Interviewer: The target is ribosomal-protein-alanine N-acetyltransferase from Eubacteriales: MNINLETERLILRNLTPDDYREVFKWCGDPDVARYMVYPVYTKAEDVKAWLETLDPDSPDDYDAGIVLKETGDLIGSGGLYYWEEEDLWTIGYNLRKDQWGNGYAAEMIRAVLELVRSQRDVRGIRGTFARENNRSRRVMEKLGMTYEKDVILTKLDGSSSYPGEEYRRLFR

The starting minibinder is: SSFAPAFLTYEQTIKMAELIIKLYEMKERGEGGKPENYVNMSKKDYEELKKLLKELKEAAGKENEQEANVKAMLFIFKLAHRNR

The two are predicted to dock like this:
């Protein structure tokens, strides 16, 4: 979906392939990728390849770059992604490590959720995170989400698996 | 595609695709009383990944091997970022 939103502190827009060097600042950071299912990127060109797969015409993907108004810096990305099996929208986000602790992830997700709800009948949202990832737990709590079940999270390259939790918030 | 990422070899792409498919099938079978292996992937994406894996295996040592590898790898990258 095409995104052009403004919050108190953020501009939310679609990522383009030309953003790849800035996106690599967090996709290539081991601390950012530690609990994510994707492997740590080692080449910026691989980030560009991923950005070329983004489809702004997809009705199931509300995916945004996060721009800080004060600096004009691209500081992260995320949004809402439709989970057909349960009729829920999955939240996802990453921020540059130096931007953590400012509430930007929750601010972005609230704005994107408001957009999705204005265009769709949204039953609810869900998210998963490693049990040790207290930062992601706090983000989900700020969004009014609560514990649903335990899960096993496995990196898609098979390098590690770890215990995780699923949180949800239903609107109907 | 005009862009050929250097991130995954043929063998690495096969291994990742096979793991993702295995995790999905284990989740679909279910096992009572244990935490599920989580794979946030639709049935449509599962069927597409199986198709791409079959095409990649059939392309081994042929003219289209590199093209088949790039297609499968880019699909895996798409899945990876929807699961972040």

Designer: Every structure and outcome here is a computed prediction, not a laboratory measurement.

Interviewer: What happens with p.Phe7Met, where the binder's loop phenylalanine rests against target Asp46?

Designer: Predicted affinity decreases, and the binder cannot be placed reliably. A flexible methionine may be a poor substitute for the flat ring. The starting design remains the current lead.

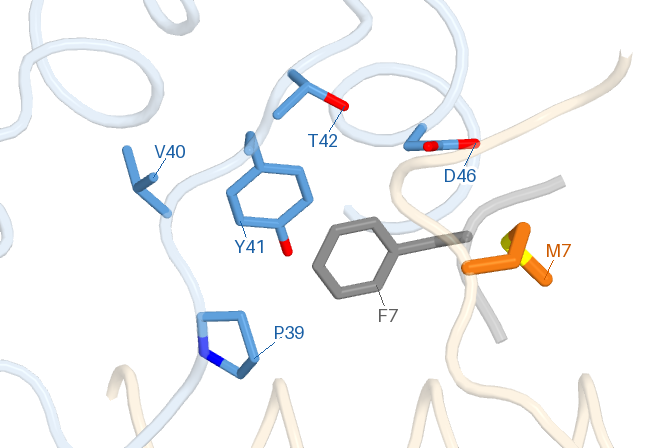
Binder mutation p.Phe7Met, with the old side chain gray, the new one orange, and target residues including Tyr41 and Asp46 blue. These views use one predicted model apiece and draw its polar contacts as dashes; a bond that most other predictions lack is treated as absent in the text.

Interviewer: Take p.Phe3Gly/p.Leu19Lys/p.Tyr24Phe/p.Glu36Met. Binder Phe3 has no steady partner, Leu19 and Tyr24 only graze the target, and loop residue Glu36 makes a salt bridge to target Lys149 and a backbone hydrogen bond to Ile152.

Designer: The modelled interaction gets weaker, with no dependable binding arrangement. Losing the salt bridge could contribute, but no single mutation can be blamed.

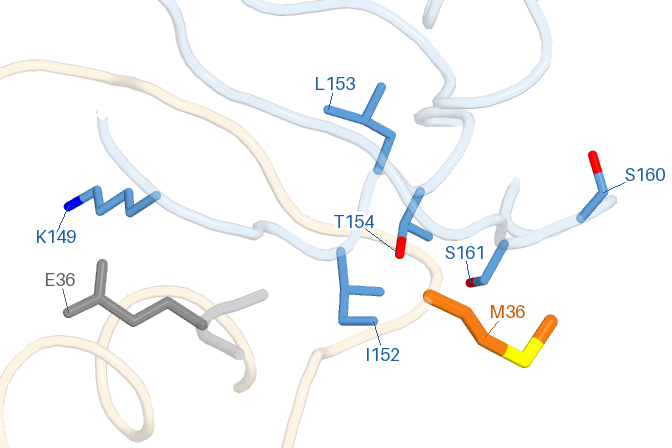
Binder mutation p.Glu36Met, laid onto the earlier design's pose near target Lys149 and Ile152.

Interviewer: And p.Arg84Ser? The binder's terminal arginine touches target Tyr38, forms a salt bridge with Asp63 and hydrogen-bonds to Tyr81.

Designer: It is predicted to destabilize the complex greatly, leaving the binder's placement uncertain. Serine is probably too short to reach those partners, and it carries no charge.

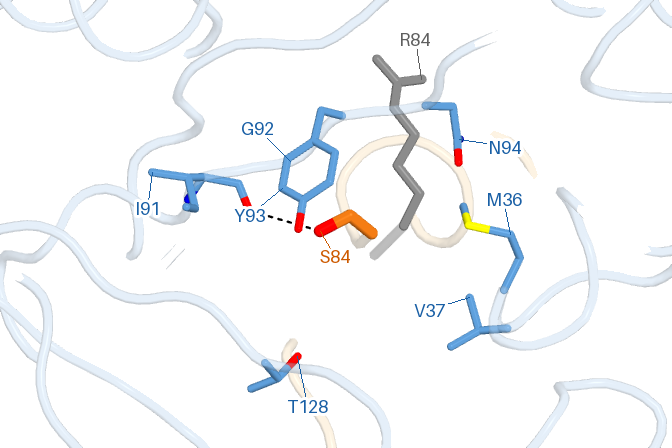
Binder mutation p.Arg84Ser near target Met36, Gly92 and Tyr93.

Interviewer: In the binder's third helix, Phe77 lies against target Trp50. What does p.Phe77Leu do?

Designer: Predicted affinity increases, making this the current lead. Leucine contacts both target Tyr41 and Trp50, so a smaller hydrophobic side chain may fit better beside those rings. Elsewhere, binder Leu19 and Lys27 gain contacts with target Leu156 and Trp83 respectively, while binder Tyr38 loses target Val151.

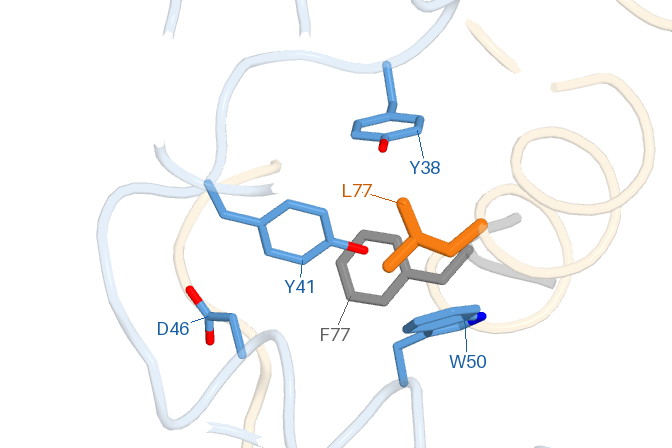
Binder mutation p.Phe77Leu beside target Tyr41 and Trp50.

Interviewer: What if that leucine, against target Tyr41 and Trp50, changes through p.Leu77Tyr?

Designer: The modelled interaction gets much weaker, and no reliable pose emerges. Both aromatic residues fare worse than leucine, which suggests limited room, and tyrosine's hydroxyl may be costly to bury. Leu77 stays.

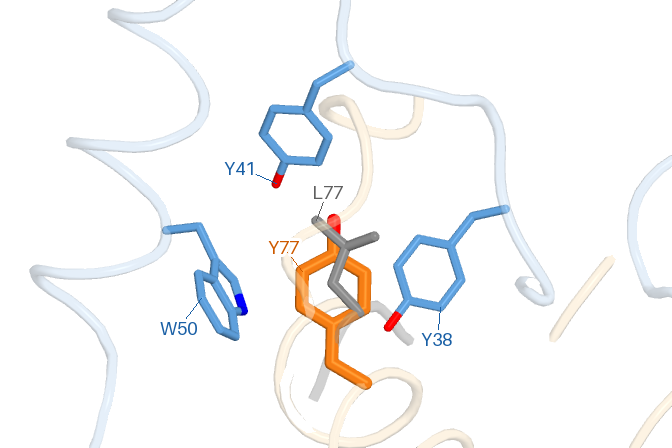
Binder mutation p.Leu77Tyr among target Tyr38, Tyr41 and Trp50.

Interviewer: How about p.Pro35Ala, where a binder loop meets target strand residues Asp150, Val151 and Ile152?

Designer: Predicted affinity is essentially unchanged, so the current lead stands. Alanine keeps those contacts, suggesting the proline ring is dispensable, although binder Tyr38 loses its hold on target Arg126.

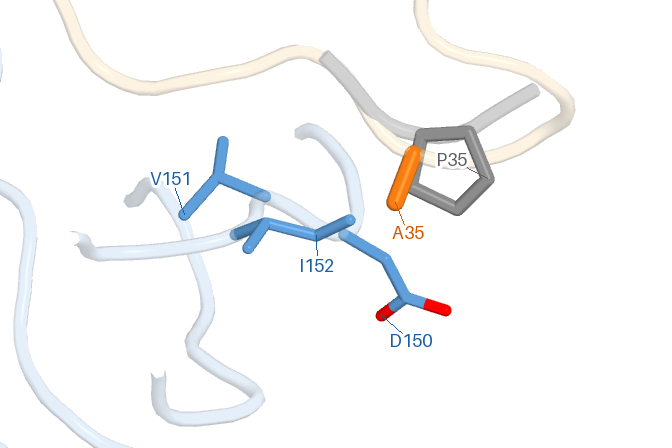
Binder mutation p.Pro35Ala against target Asp150, Val151 and Ile152.

Interviewer: Met16, in the binder's first helix, touches target Leu156 and Asp157. What comes of p.Met16Leu?

Designer: A large decrease in predicted affinity. Leucine only brushes target Leu156, and binder Phe7, Lys27 and Asn37 also lose contacts. Both side chains are hydrophobic, but methionine's longer, unbranched chain probably reaches this loop better.

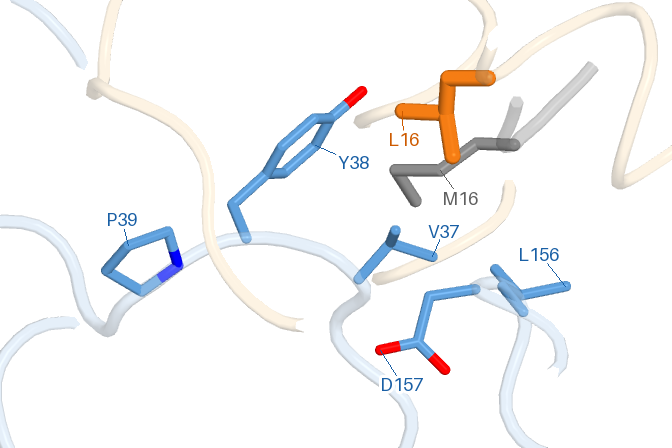
Binder mutation p.Met16Leu near target Leu156 and Asp157.

Interviewer: Consider p.Tyr24Gly/p.Lys43Met/p.Lys78Ala/p.Arg84Tyr. Binder Tyr24 grazes target Glu85, to which binder Lys43 makes a backbone hydrogen bond. Binder Lys78 skims target Trp50, and binder Arg84 now lies loosely near target Met36 and Gly92.

Designer: Together they are predicted to destabilize the complex. Binder Tyr84 settles against target Met36, Tyr81 and Gly92 through Asn94, and the bond to Glu85 survives. However, binder Leu19 and Lys27 lose contacts, and binder Arg82 loses a hydrogen bond. Those losses may outweigh the gains, though the responsible mutation is unclear.

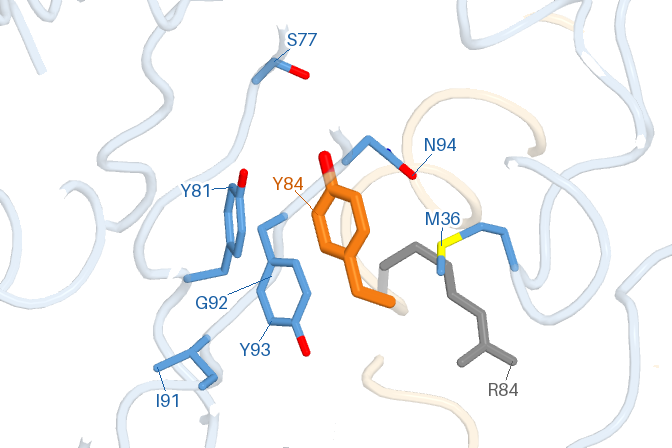
Binder mutation p.Arg84Tyr among target Met36, Tyr81, Gly92, Tyr93 and Asn94.

Interviewer: What about p.Ile20Met, where the binder's first helix meets target Leu156?

Designer: The modelled interaction holds about steady, and the current lead is kept. Methionine touches the same leucine, so either hydrophobic residue seems to serve. Elsewhere, some contacts form and others disappear.

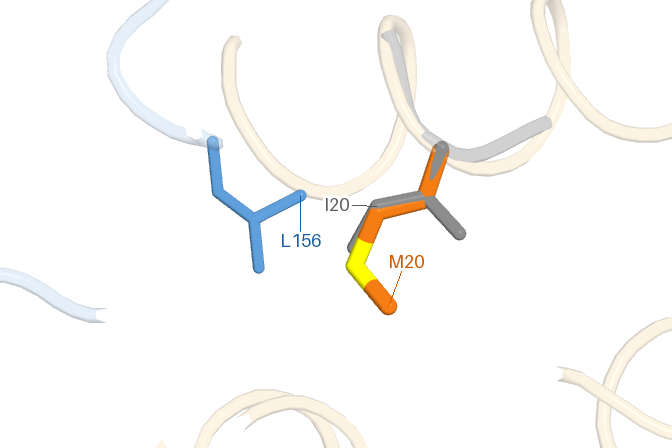
Binder mutation p.Ile20Met beside target Leu156.

Interviewer: Ala80 in the binder's third helix sits against target Tyr38. How does p.Ala80Ile fare?

Designer: Predicted affinity decreases. Isoleucine keeps that contact and adds target Leu156, but binder Leu74 loses target Ala49. The extra bulk may shift the helix, so an added contact need not help.

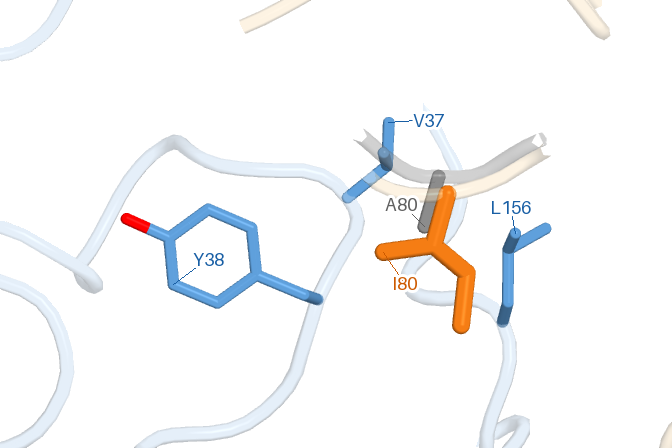
Binder mutation p.Ala80Ile near target Tyr38 and Leu156.

Interviewer: And p.Phe3Asn/p.Pro5Lys/p.Ile20Met/p.Pro35Ala? Binder Phe3 lacks a steady partner, and Pro5 skims target Asp46 and Ala49. Binder Ile20 meets target Leu156, and binder Pro35 lies along target Asp150 through Ile152.

Designer: This design is predicted to stabilize the complex and becomes the current lead. Binder Met20 and Ala35 keep the old contacts, while Asn3 and Lys5 lightly touch target Glu52 and Ala49 respectively. Among other shifts, binder Ala4 gains a backbone hydrogen bond to target Glu52. The mutations at 20 and 35 are each neutral alone, so the more polar N-terminal loop may help, but a combined effect is also possible.

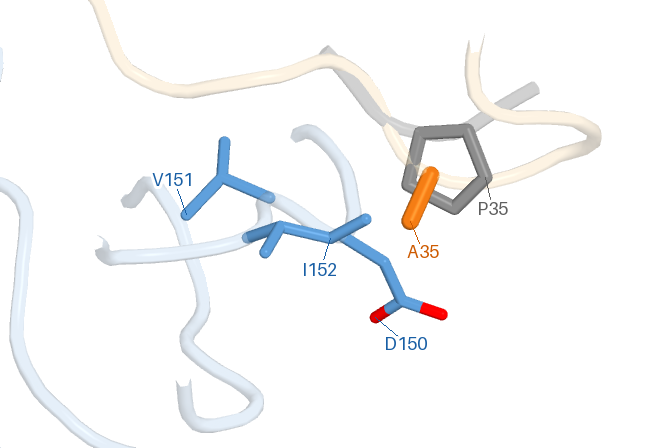
Binder mutation p.Pro35Ala in the combined design, beside target Asp150, Val151 and Ile152.

Interviewer: Binder loop residue Asn37 only grazes target Ile152. What follows from p.Asn37Ile?

Designer: The modelled interaction gets stronger, and Ile37 joins the current lead. It still makes only glancing contact with target Ile152, while binder Leu77 gains target Ala49. The local contacts do not explain the improvement.

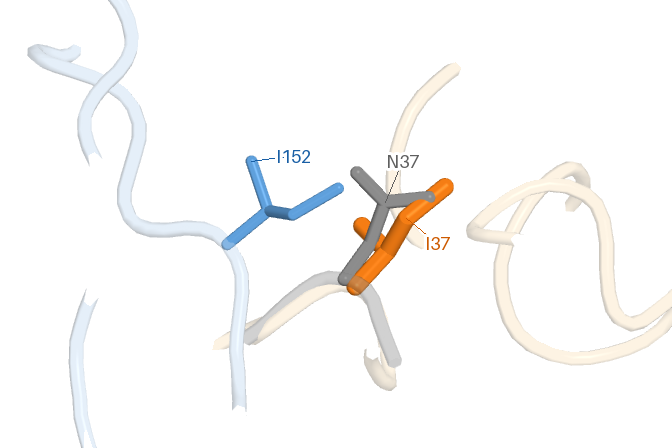
Binder mutation p.Asn37Ile near target Ile152.

Interviewer: Now p.Gly32Ala/p.Tyr38Leu/p.Leu74Val/p.Arg84Val. Binder Gly32 brushes target Ile152, and binder Tyr38 lies on target Thr128, Val151 and Leu153. Binder Leu74 meets target Ala49 and Thr53, and binder Arg84 touches target Met36.

Designer: Predicted affinity decreases sharply. Binder Leu38 keeps its backbone hydrogen bond to target Ile152 but loses Val151. Binder Val74 loses target Ala49, and binder Val84 trades target Met36 for Gly92. Shortening several interface side chains together probably leaves gaps, though their effects cannot be separated.

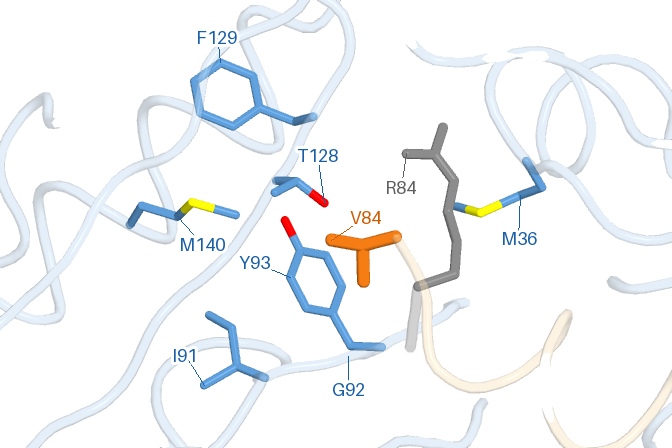
Binder mutation p.Arg84Val near target Met36 and Gly92.

Interviewer: What of p.Asn3Tyr/p.Leu19Arg/p.Tyr38Asp/p.Leu77Met? Binder Asn3 skims target Glu52, and binder Leu19 touches target Leu156. Binder Tyr38 has those same strand contacts, and binder Leu77 meets target Ala49 and Trp50.

Designer: The set is predicted to destabilize the complex severely. Yet binder Asp38 keeps its partners, adding a salt bridge to target Arg126 and a hydrogen bond to Thr128. Binder Tyr3 reaches target Ala49, and binder Met77 meets target Tyr41 and Trp50. Binder Arg19 exchanges target Leu156 for Gly158. Partly burying new charges may cost more than the bonds repay, but no mutation is isolated.

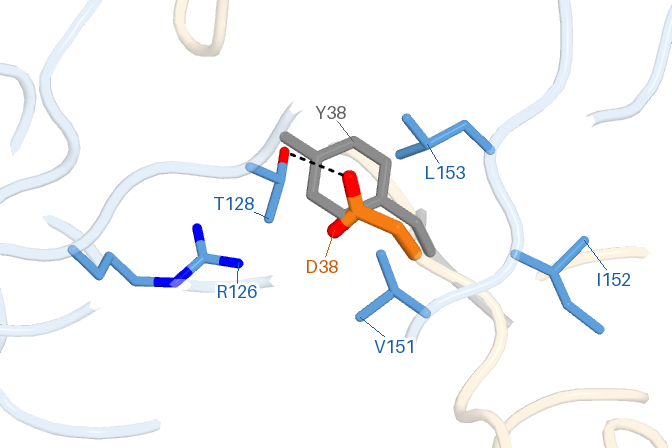
Binder mutation p.Tyr38Asp among target Arg126, Thr128, Val151 and Leu153.

Interviewer: Arg82, in the binder's third helix, forms a salt bridge with target Asp61 and leans on Tyr81. What does p.Arg82Glu do?

Designer: The modelled interaction gets weaker, so arginine stays. Glutamate still touches target Tyr81 but puts a negative charge beside Asp61, probably turning attraction into repulsion. Binder Leu77 and Lys78 also lose contacts.

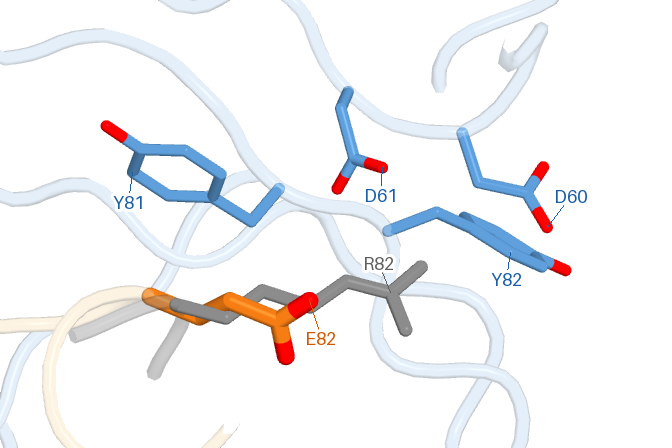
Binder mutation p.Arg82Glu near target Asp61 and Tyr81.

Interviewer: Which design is best overall?

Designer: The one carrying p.Phe3Asn/p.Pro5Lys/p.Ile20Met/p.Pro35Ala/p.Asn37Ile/p.Phe77Leu, with a confidently modelled interface and predicted affinity far above the start: SSNAKAFLTYEQTIKMAELMIKLYEMKERGEGGKAEIYVNMSKKDYEELKKLLKELKEAAGKENEQEANVKAMLFILKLAHRNR

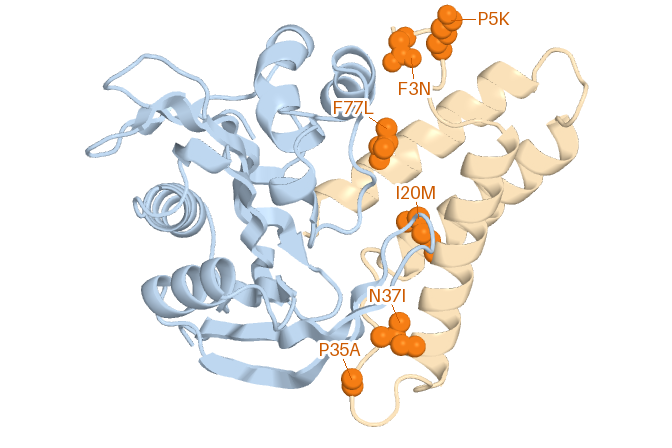
The final complex, with the target pale blue, the binder pale orange and side chains that differ from the start as orange spheres.

Interviewer: What does this target want from a binder?

Designer: The predictions favor hydrophobic side chains sized to their sites. Around target Leu156, that means binder Met16, supported by Leu19 and either isoleucine or methionine at 20. Around target Tyr38, Tyr41 and the Trp50 helix, they favor binder Phe7, Leu77 and a small Ala80, alongside the retained Leu74 and His81.

Binder Glu36 and Tyr38 make backbone hydrogen bonds to the target strand at Ile152. Next to them, the predictions favor isoleucine at binder position 37 and accept alanine or proline at 35. They also favor binder Arg82 facing target Asp61, a long arginine at binder position 84 and, less certainly, binder Glu36 facing target Lys149.

They disfavor aromatic rings at binder position 77, bulk at 80, shorter side chains at 16 or 84 and a negative charge at 82. New charges at 19 and 38 also look risky, though that evidence comes only from combined mutations.